# Nanobody changes against a bacterial DUF1653 domain

A surface that mixes aromatic rings and small hydrophobic groups with charged side chains poses an awkward problem: a binder must cover the nonpolar patches without leaving nearby charges stripped of water and unpaired. The site considered here, on a bacterial DUF1653 domain-containing protein, is such a surface. All structures and binding effects below are computed estimates and would have to be confirmed by experiment.

Target sequence: MLKLGKYRHYKQKEYEVIGVGKIEATLEDVVIYRPLYSSEHSMWVRPLSVFTENVEVDGKTMPRFEYIGE

Starting nanobody (VHH), 124 residues: DVQLVESGGGLVQPGGSLRLSCAYSGSNIKVYEMDWYRQAPGKERELVAGIEINLFGFADSTNYADSVKGRFTISRDSAKNTVYLQMNSLKPEDTAVYYCNADLKVSGRSYNYWGQGTQVTVSS

Predicted complex (target, then binder):
Amino acid sequence: MLKLGKYRHYKQKEYEVIGVGKIEATLEDVVIYRPLYSSEHSMWVRPLSVFTENVEVDGKTMPRFEYIGE
Amino acid sequence: DVQLVESGGGLVQPGGSLRLSCAYSGSNIKVYEMDWYRQAPGKERELVAGIEINLFGFADSTNYADSVKGRFTISRDSAKNTVYLQMNSLKPEDTAVYYCNADLKVSGRSYNYWGQGTQVTVSS
Repeated sequence: MLKLGKYRHYKQKEYEVIGVGKIEATLEDVVIYRPLYSSEHSMWVRPLSVFTENVEVDGKTMPRFEYIGE
Repeated sequence: DVQLVESGGGLVQPGGSLRLSCAYSGSNIKVYEMDWYRQAPGKERELVAGIEINLFGFADSTNYADSVKGRFTISRDSAKNTVYLQMNSLKPEDTAVYYCNADLKVSGRSYNYWGQGTQVTVSS
């Protein structure tokens, strides 16, 4: 179950996860989140499977988004 | 596997324009984000512009460093597997090696790749 709150992307930008929802037409689980690194905010949506996956960077495996607190 | 190839760099006078291209190729690639970074001699590599591809088919999301807003534009041509950086009103401080960086999935695994870089020199 995905924790709500602050996450750090592997490129070091920070985001706030506001909730998890479903796409009505496809029933795909999605994460609703917003960037914390810019004065311009929008509500972003990404598939839960992509949000929670690992990424290989220079031969090292790391989470795409790491929970860092509320 | 995956190749990222930058092109379009060169020597240009202040106030001039250049368009950089980053072409990607490979089998079973799904691209999530393409970014342009630059590194001037003696400085750290810095983000210049990024484009996040909307995974649901809607409009892409773009972002820019403050130093280039209003002068640089990032865009993509999905039919050509290419991302562009249009650089207008170039200044000597824009001189750097420009690198393409991609966040992508290949055959179910996610990776971050860098291109080799292309030199941009703005000189009076």

Residues are numbered sequentially along each chain, with no antibody numbering scheme. Changes always refer to the binder, and each variant was made from and compared with the current lead, the best design up to that point. The first lead was the starting nanobody, which the model could not place reliably on the target.

## Arg109Asn

Arg109Asn appeared to have no effect on predicted binding. It replaced a long, positively charged CDR3 side chain with a short neutral amide. Neither version had a dependable pose, so no contacts could be compared, and the lead kept arginine.

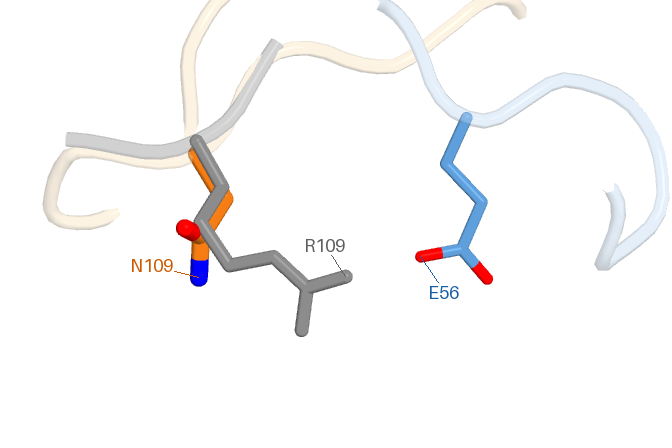
Arg109Asn with target Glu56; in the close-ups the old side chain is gray, the new one orange and target residues blue. These views use one predicted model apiece and draw its polar contacts as dashes; the discussion ignores those that don't recur across predictions.

## Asp103Trp

In summary, Asp103Trp was a predicted setback and was dropped. A small CDR3 carboxylate became a large indole ring. The added bulk may have been hard to accommodate, although the binding mode was too uncertain to locate any clash.

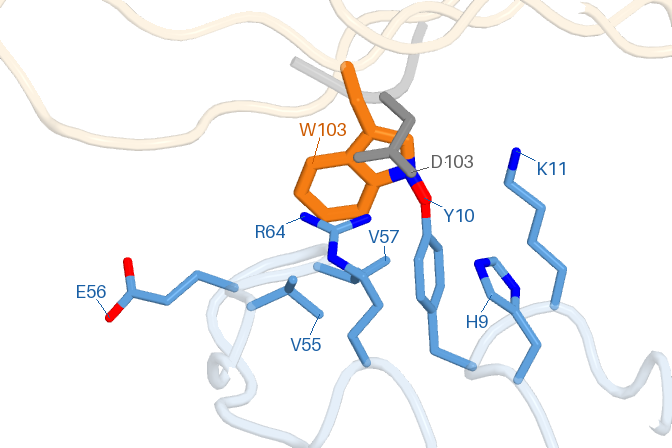
Asp103Trp with target His9, Tyr10, Lys11 and Arg64 among the residues drawn.

## Ser110His

Following Ser110His, predicted binding was reduced. An imidazole needs more room than the serine hydroxyl it replaced in CDR3, and it makes hydrogen bonds with different geometry. With no settled pose, either explanation remained a guess. Serine stayed.

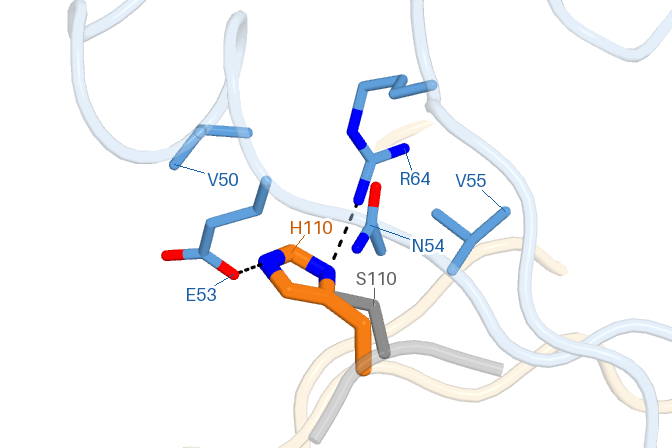
Ser110His with target Val50, Glu53, Asn54, Val55 and Arg64.

## Tyr32Lys/Asn112His

One would expect the Tyr32Lys/Asn112His variant to bind the target more weakly than the current lead. It exchanged a CDR1 aromatic ring for a flexible cation and a CDR3 amide for an imidazole. No trustworthy contacts emerged, and the loss could not be assigned to either change. Both were discarded.

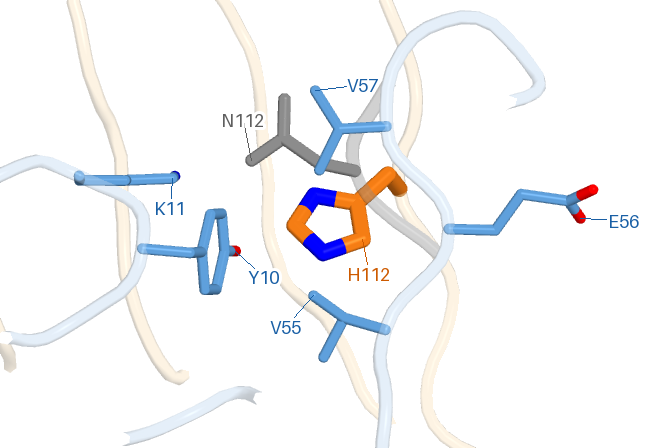
The Asn112His change with target Tyr10, Lys11, Val55, Glu56 and Val57.

## Leu55Val

Leu55Val was computed to be unfavorable for binding. Valine kept this CDR2 position hydrophobic but shortened its reach and put a branch next to the backbone. The placement remained unresolved and offered no explanation, and leucine was retained.

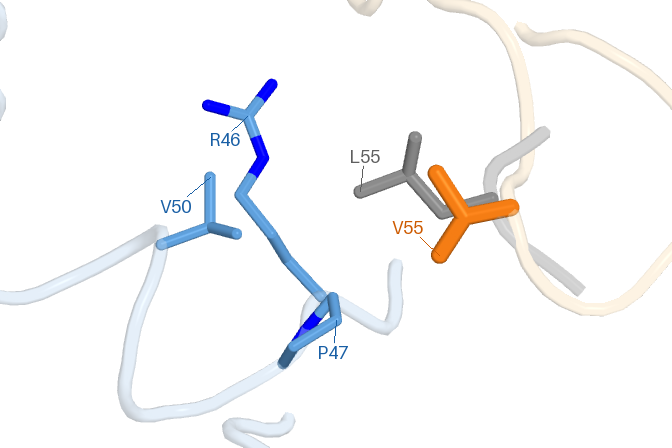
Leu55Val with target Arg46, Pro47 and Val50.

## Arg109Tyr

Arg109Tyr appeared to impair predicted binding and was set aside. It put a neutral aromatic ring in place of the CDR3 arginine, again without a reliable pose. Since asparagine had been tolerated here, loss of positive charge alone was an unlikely cause.

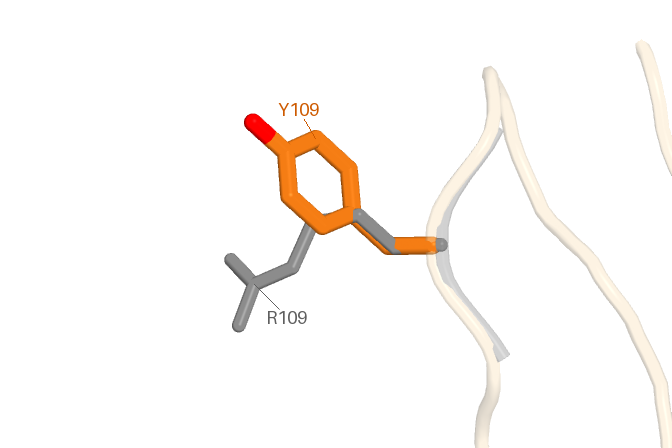
Arg109Tyr with the old binder laid onto the new pose and no target residue close enough to be drawn.

## Lys105Ala

The prediction for Lys105Ala amounted to a neutral change. Cutting this CDR3 lysine back to a methyl group removed both its charge and its long hydrocarbon stem. That suggested it contributed little in this poorly placed binder, and the lead was left as it was.

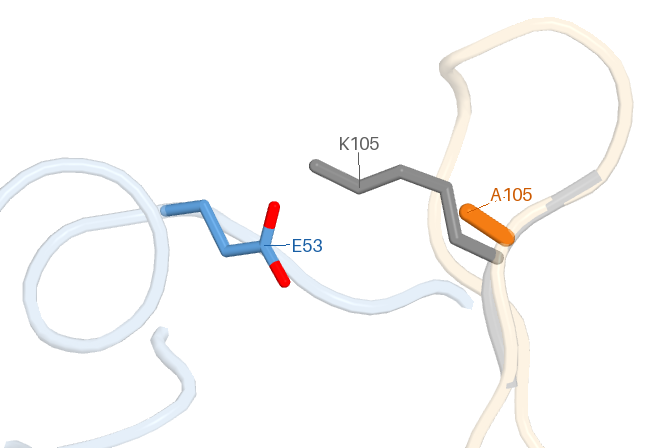
Lys105Ala with target Glu53.

## Arg109Lys

After Arg109Lys, modelled binding was essentially unaltered. Whereas the arginine had no assignable contacts, the lysine formed a salt bridge with target Glu56. The pairing was chemically sensible, but exposed salt bridges compete with water and often yield little. Lysine was not adopted.

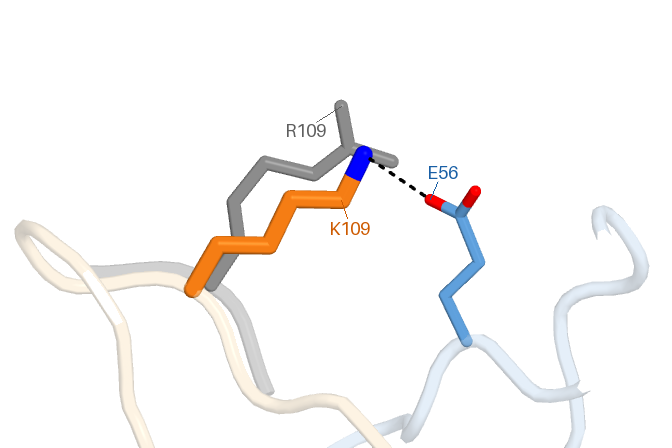
Arg109Lys with target Glu56.

## Phe56His/Asp103Gln

The Phe56His/Asp103Gln variant would be expected to bind more weakly than the current lead. A hydrophobic CDR2 ring became smaller and more polar, while the CDR3 carboxylate became a longer, neutral amide. The pose stayed uncertain, either change could have been responsible, and neither was kept.

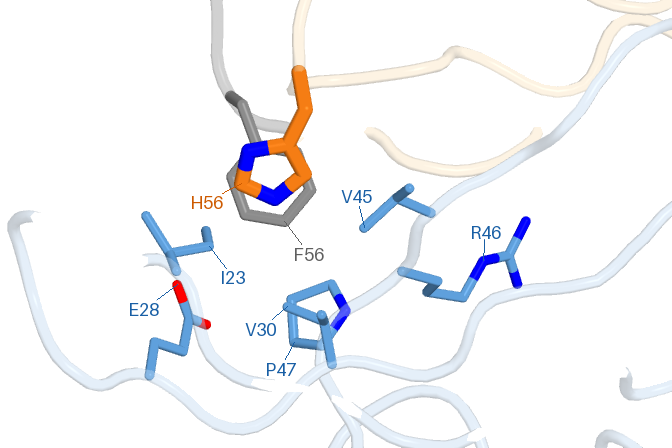
The Phe56His change with target Ile23, Val45, Arg46 and Pro47 among the residues drawn.

## Arg109Ser

For binding to the target, Arg109Ser had no appreciable computed effect. The pose was still undefined, but tolerance of so small a residue suggested that the length and charge of this CDR3 arginine were dispensable. The lead did not change.

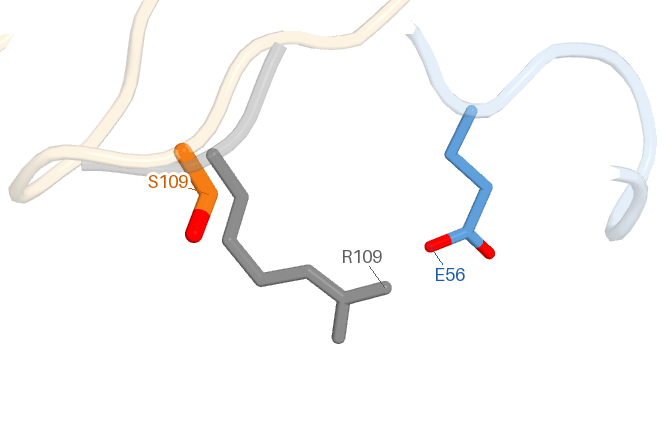
Arg109Ser with target Glu56.

## Tyr32Thr

Tyr32Thr appeared to weaken predicted binding and was rejected. Threonine preserved a hydroxyl in CDR1 but gave up the broad aromatic face. Both variants lacking this tyrosine had fared worse, which was consistent with a useful ring, though neither supplied dependable contacts and the earlier one carried a second change.

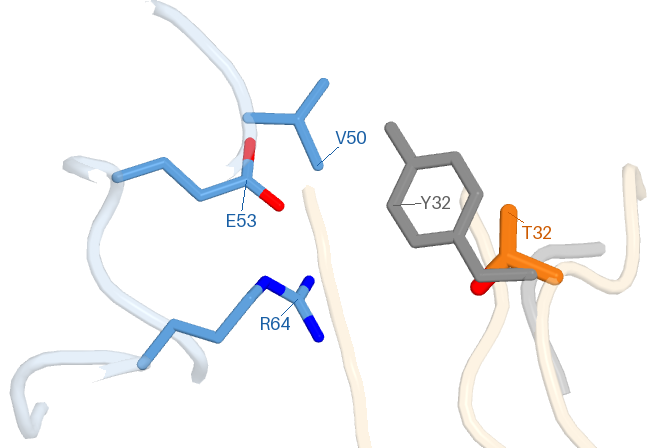
Tyr32Thr with target Val50, Glu53 and Arg64.

## Asp103Asn

Overall, Asp103Asn was a neutral change in the prediction. Asparagine removed the charge while keeping nearly the same shape. Set beside the poorer tryptophan and glutamine-containing variants, this hinted that compactness mattered more than charge at this CDR3 position, at least while the pose was unsettled. Aspartate remained.

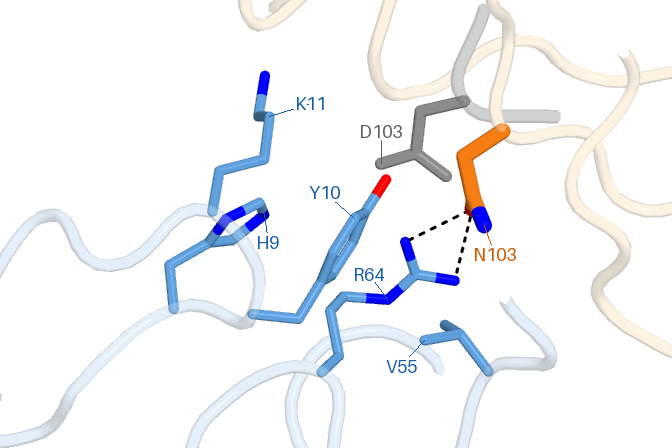
Asp103Asn with target His9, Tyr10, Lys11, Val55 and Arg64.

## Ala102Pro

Following Ala102Pro, predicted binding was enhanced. The alanine version had no dependable placement, whereas the proline version could be placed on the target, with the new ring only grazing target Tyr10 and Lys11.

So light a contact hardly explained the gain. Proline restricts backbone rotation, and near the start of CDR3 it may have held the loop in a shape suited to the target. This variant became the current lead.

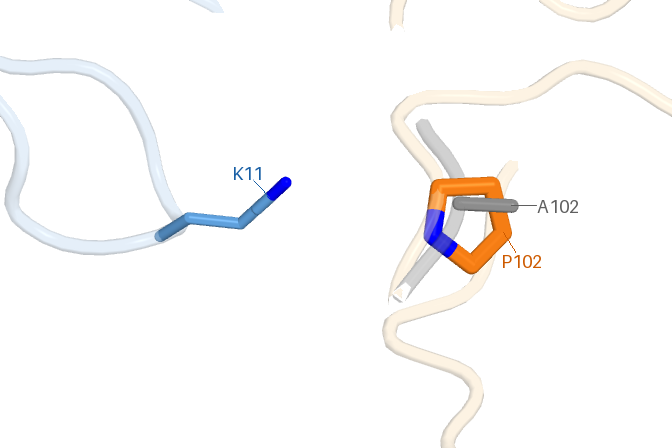
Ala102Pro with target Lys11, the old binder laid onto the new pose.

## Glu52Leu

One would expect the Glu52Leu variant to bind far more tightly than the current lead. In CDR2, the glutamate had lain against target Trp44 and formed hydrogen bonds with target Tyr33 and the backbone of Val45. Leucine instead packed against target Tyr15, Pro35 and Trp44, and made a backbone hydrogen bond to Trp44.

A carboxylate is costly to bury among rings, even with hydrogen-bond partners, so a hydrophobic side chain probably suited this patch much better.

The pose also shifted. Binder Glu33 moved from target Trp44 to Lys13, binder Leu104 gained a backbone hydrogen bond to target Arg64, and binder Lys105 came to rest on target Val50. Binder Leu47 and Phe56 lost their packing on target Tyr37 and Ile23, respectively. The gain may therefore have reflected the whole rearrangement. Leu52 joined Pro102 in the lead.

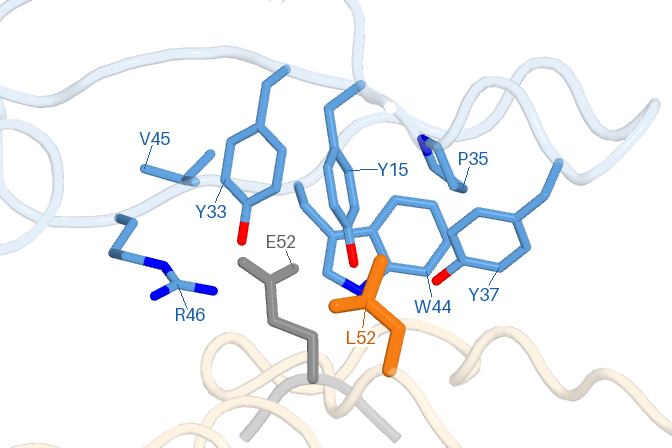
Glu52Leu with target Tyr15, Tyr33, Pro35, Trp44 and Val45 among the residues drawn.

## Ile53Leu

Ile53Leu was computed to be strongly unfavorable. The CDR2 isoleucine had only brushed target Trp44, and leucine made no persistent target contact. The larger differences lay elsewhere, as the pose moved and neighboring binder Leu52 lost its packing on target Pro35 and its backbone hydrogen bond to Trp44.

Binder Glu33 left target Lys13, returned to Trp44 and formed a salt bridge with Arg46, while binder Leu47 regained target Tyr37. Part of the preceding rearrangement had thus been undone. Isoleucine branches at the beta carbon and leucine one carbon farther out, so the original shape may have supported the loop that presented Leu52. Isoleucine stayed.

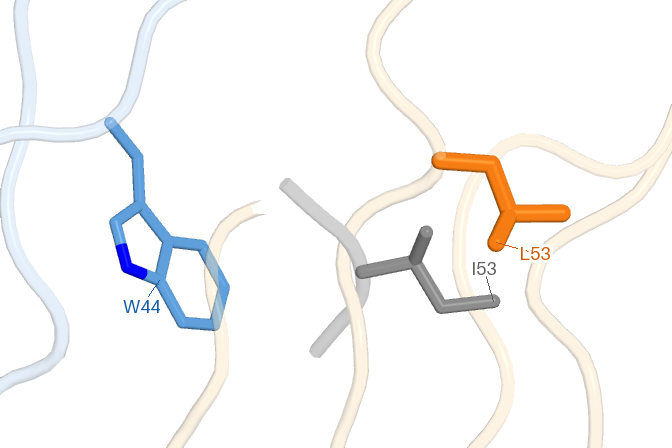
Ile53Leu with target Trp44.

## Glu33Asp/Asn112Asp

Glu33Asp/Asn112Asp appeared to improve predicted binding. In CDR1, Glu33 had packed against and formed a salt bridge with target Lys13, with hydrogen bonds to target Tyr15 and Tyr37. The shorter aspartate gave up the packing and those hydrogen bonds but formed salt bridges with both target Lys11 and Lys13.

In CDR3, Asp112 kept the contacts of asparagine, packing against target Tyr10 and Val57 and pairing backbone to backbone with Glu56. Elsewhere, binder Ser110 gained a hydrogen bond to target Glu53, and binder Asn101 lost one to target Lys11.

Better pairing with the lysines was a plausible reason for the gain, as was extra negative charge near a basic patch. Neither change was tested alone, so neither could take the credit. Both were carried forward.

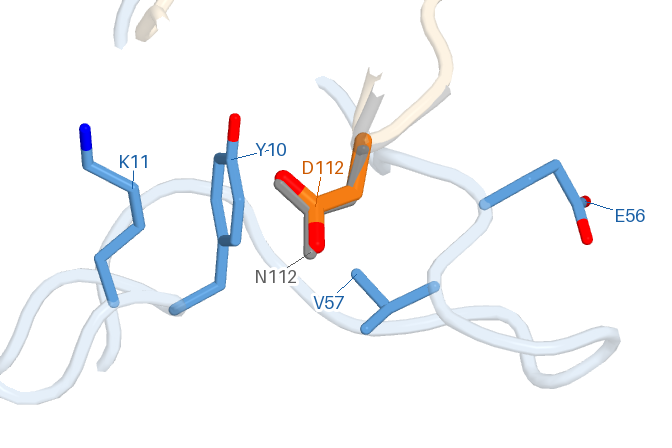
The Asn112Asp change with target Tyr10, Lys11, Glu56 and Val57.

## Ile53Val/Arg109Tyr

Taken together, Ile53Val/Arg109Tyr made a neutral change to predicted binding. In the current lead, CDR2 Ile53 made a backbone hydrogen bond to target Trp44, and valine preserved it. In CDR3, Arg109 had rested against target Glu56, whereas tyrosine found no lasting contact. That packing seemed expendable, although opposing effects could have cancelled. The pair was not adopted.

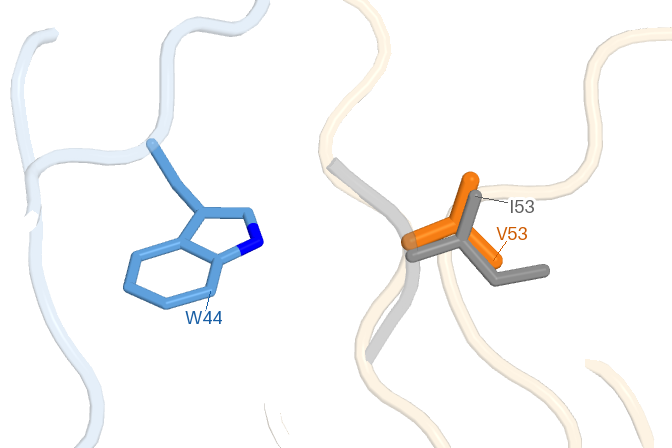
The Ile53Val change with target Trp44.

## Arg109Tyr in the updated lead

Following Arg109Tyr alone, predicted binding was about unaltered. The arginine had packed against target Glu56, and the ring now spread across target Asn54, Val55 and Glu56. However, adjacent binder Ser110 lost its hydrogen bond to target Glu53, perhaps offsetting the broader packing.

The same change had been unfavorable in the starting nanobody, so its effect evidently depended on the rest of the binder. Arginine was retained.

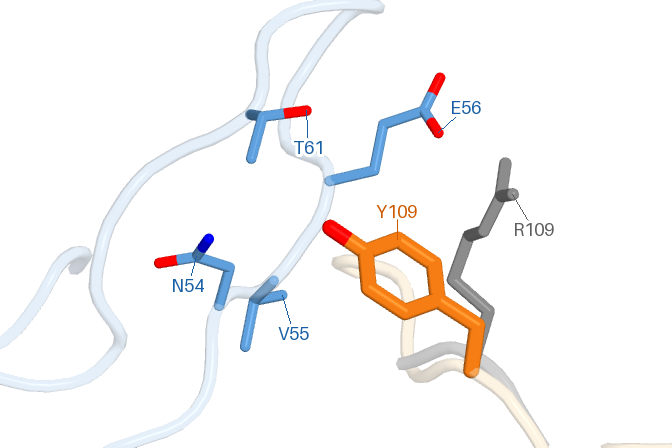
Arg109Tyr with target Asn54, Val55, Glu56 and Thr61.

## Ile53Val

The Ile53Val variant would be expected to bind about as tightly as the current lead. The backbone hydrogen bond from this CDR2 position to target Trp44 survived the shortening. Valine shares isoleucine's beta branch, so its tolerance, against the large loss with leucine in an earlier lead, suggested that branching mattered more than size. The lead kept isoleucine.

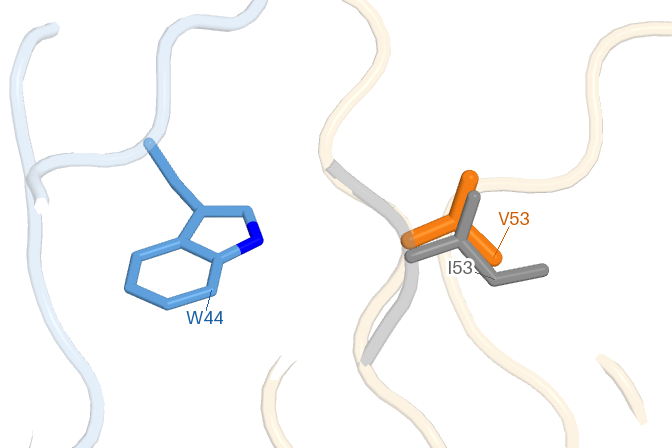
Ile53Val with target Trp44.

## The resulting design and what the target wants

The best design overall was Glu33Asp/Glu52Leu/Ala102Pro/Asn112Asp. It was predicted to bind far better than the starting nanobody, and its interface was modelled with confidence.

Final sequence: DVQLVESGGGLVQPGGSLRLSCAYSGSNIKVYDMDWYRQAPGKERELVAGILINLFGFADSTNYADSVKGRFTISRDSAKNTVYLQMNSLKPEDTAVYYCNPDLKVSGRSYDYWGQGTQVTVSS

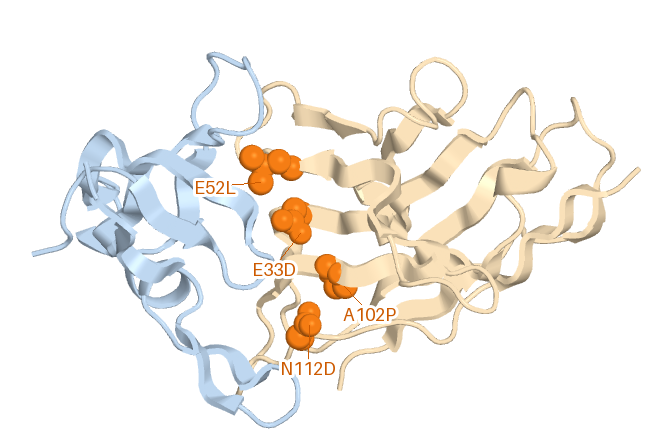
The whole final complex, with the target pale blue, the binder pale orange and side chains that differ from the start as orange spheres.

The predictions favor a hydrophobic residue at binder position 52, where leucine covered target Tyr15, Pro35 and Trp44, and a beta-branched residue at 53. Binder Asn54 and framework Ser61 also packed against Trp44, while binder Phe56 lay on target Val45 and Tyr32 on target Arg46 and Val50.

At the target's basic residues, the models favor short acidic side chains. Binder Asp33 and Asp35 paired with target Lys11 and Lys13, and binder Asp103 with target Arg46 and Arg64, also hydrogen bonding to His9. Asp35 was never varied, and asparagine was tolerated at 103 before the pose settled, so the need for each charge remained unproven.

In CDR3, the predictions favor proline at 102 and a small polar residue at 110. Binder Ser110 hydrogen bonded to target Glu53 and Arg64, and both it and Asp112 paired with the backbone of target Glu56. Binder Lys105 formed a salt bridge with target Glu53, though alanine had been neutral in the starting design. No replacement at 109 brought a gain.

The predictions argue against glutamate at binder position 52 and leucine at 53. Less firmly, because these results came without a reliable pose, they also discourage bulky rings at 103 and 110, shortening Leu55 and removing the ring of Tyr32.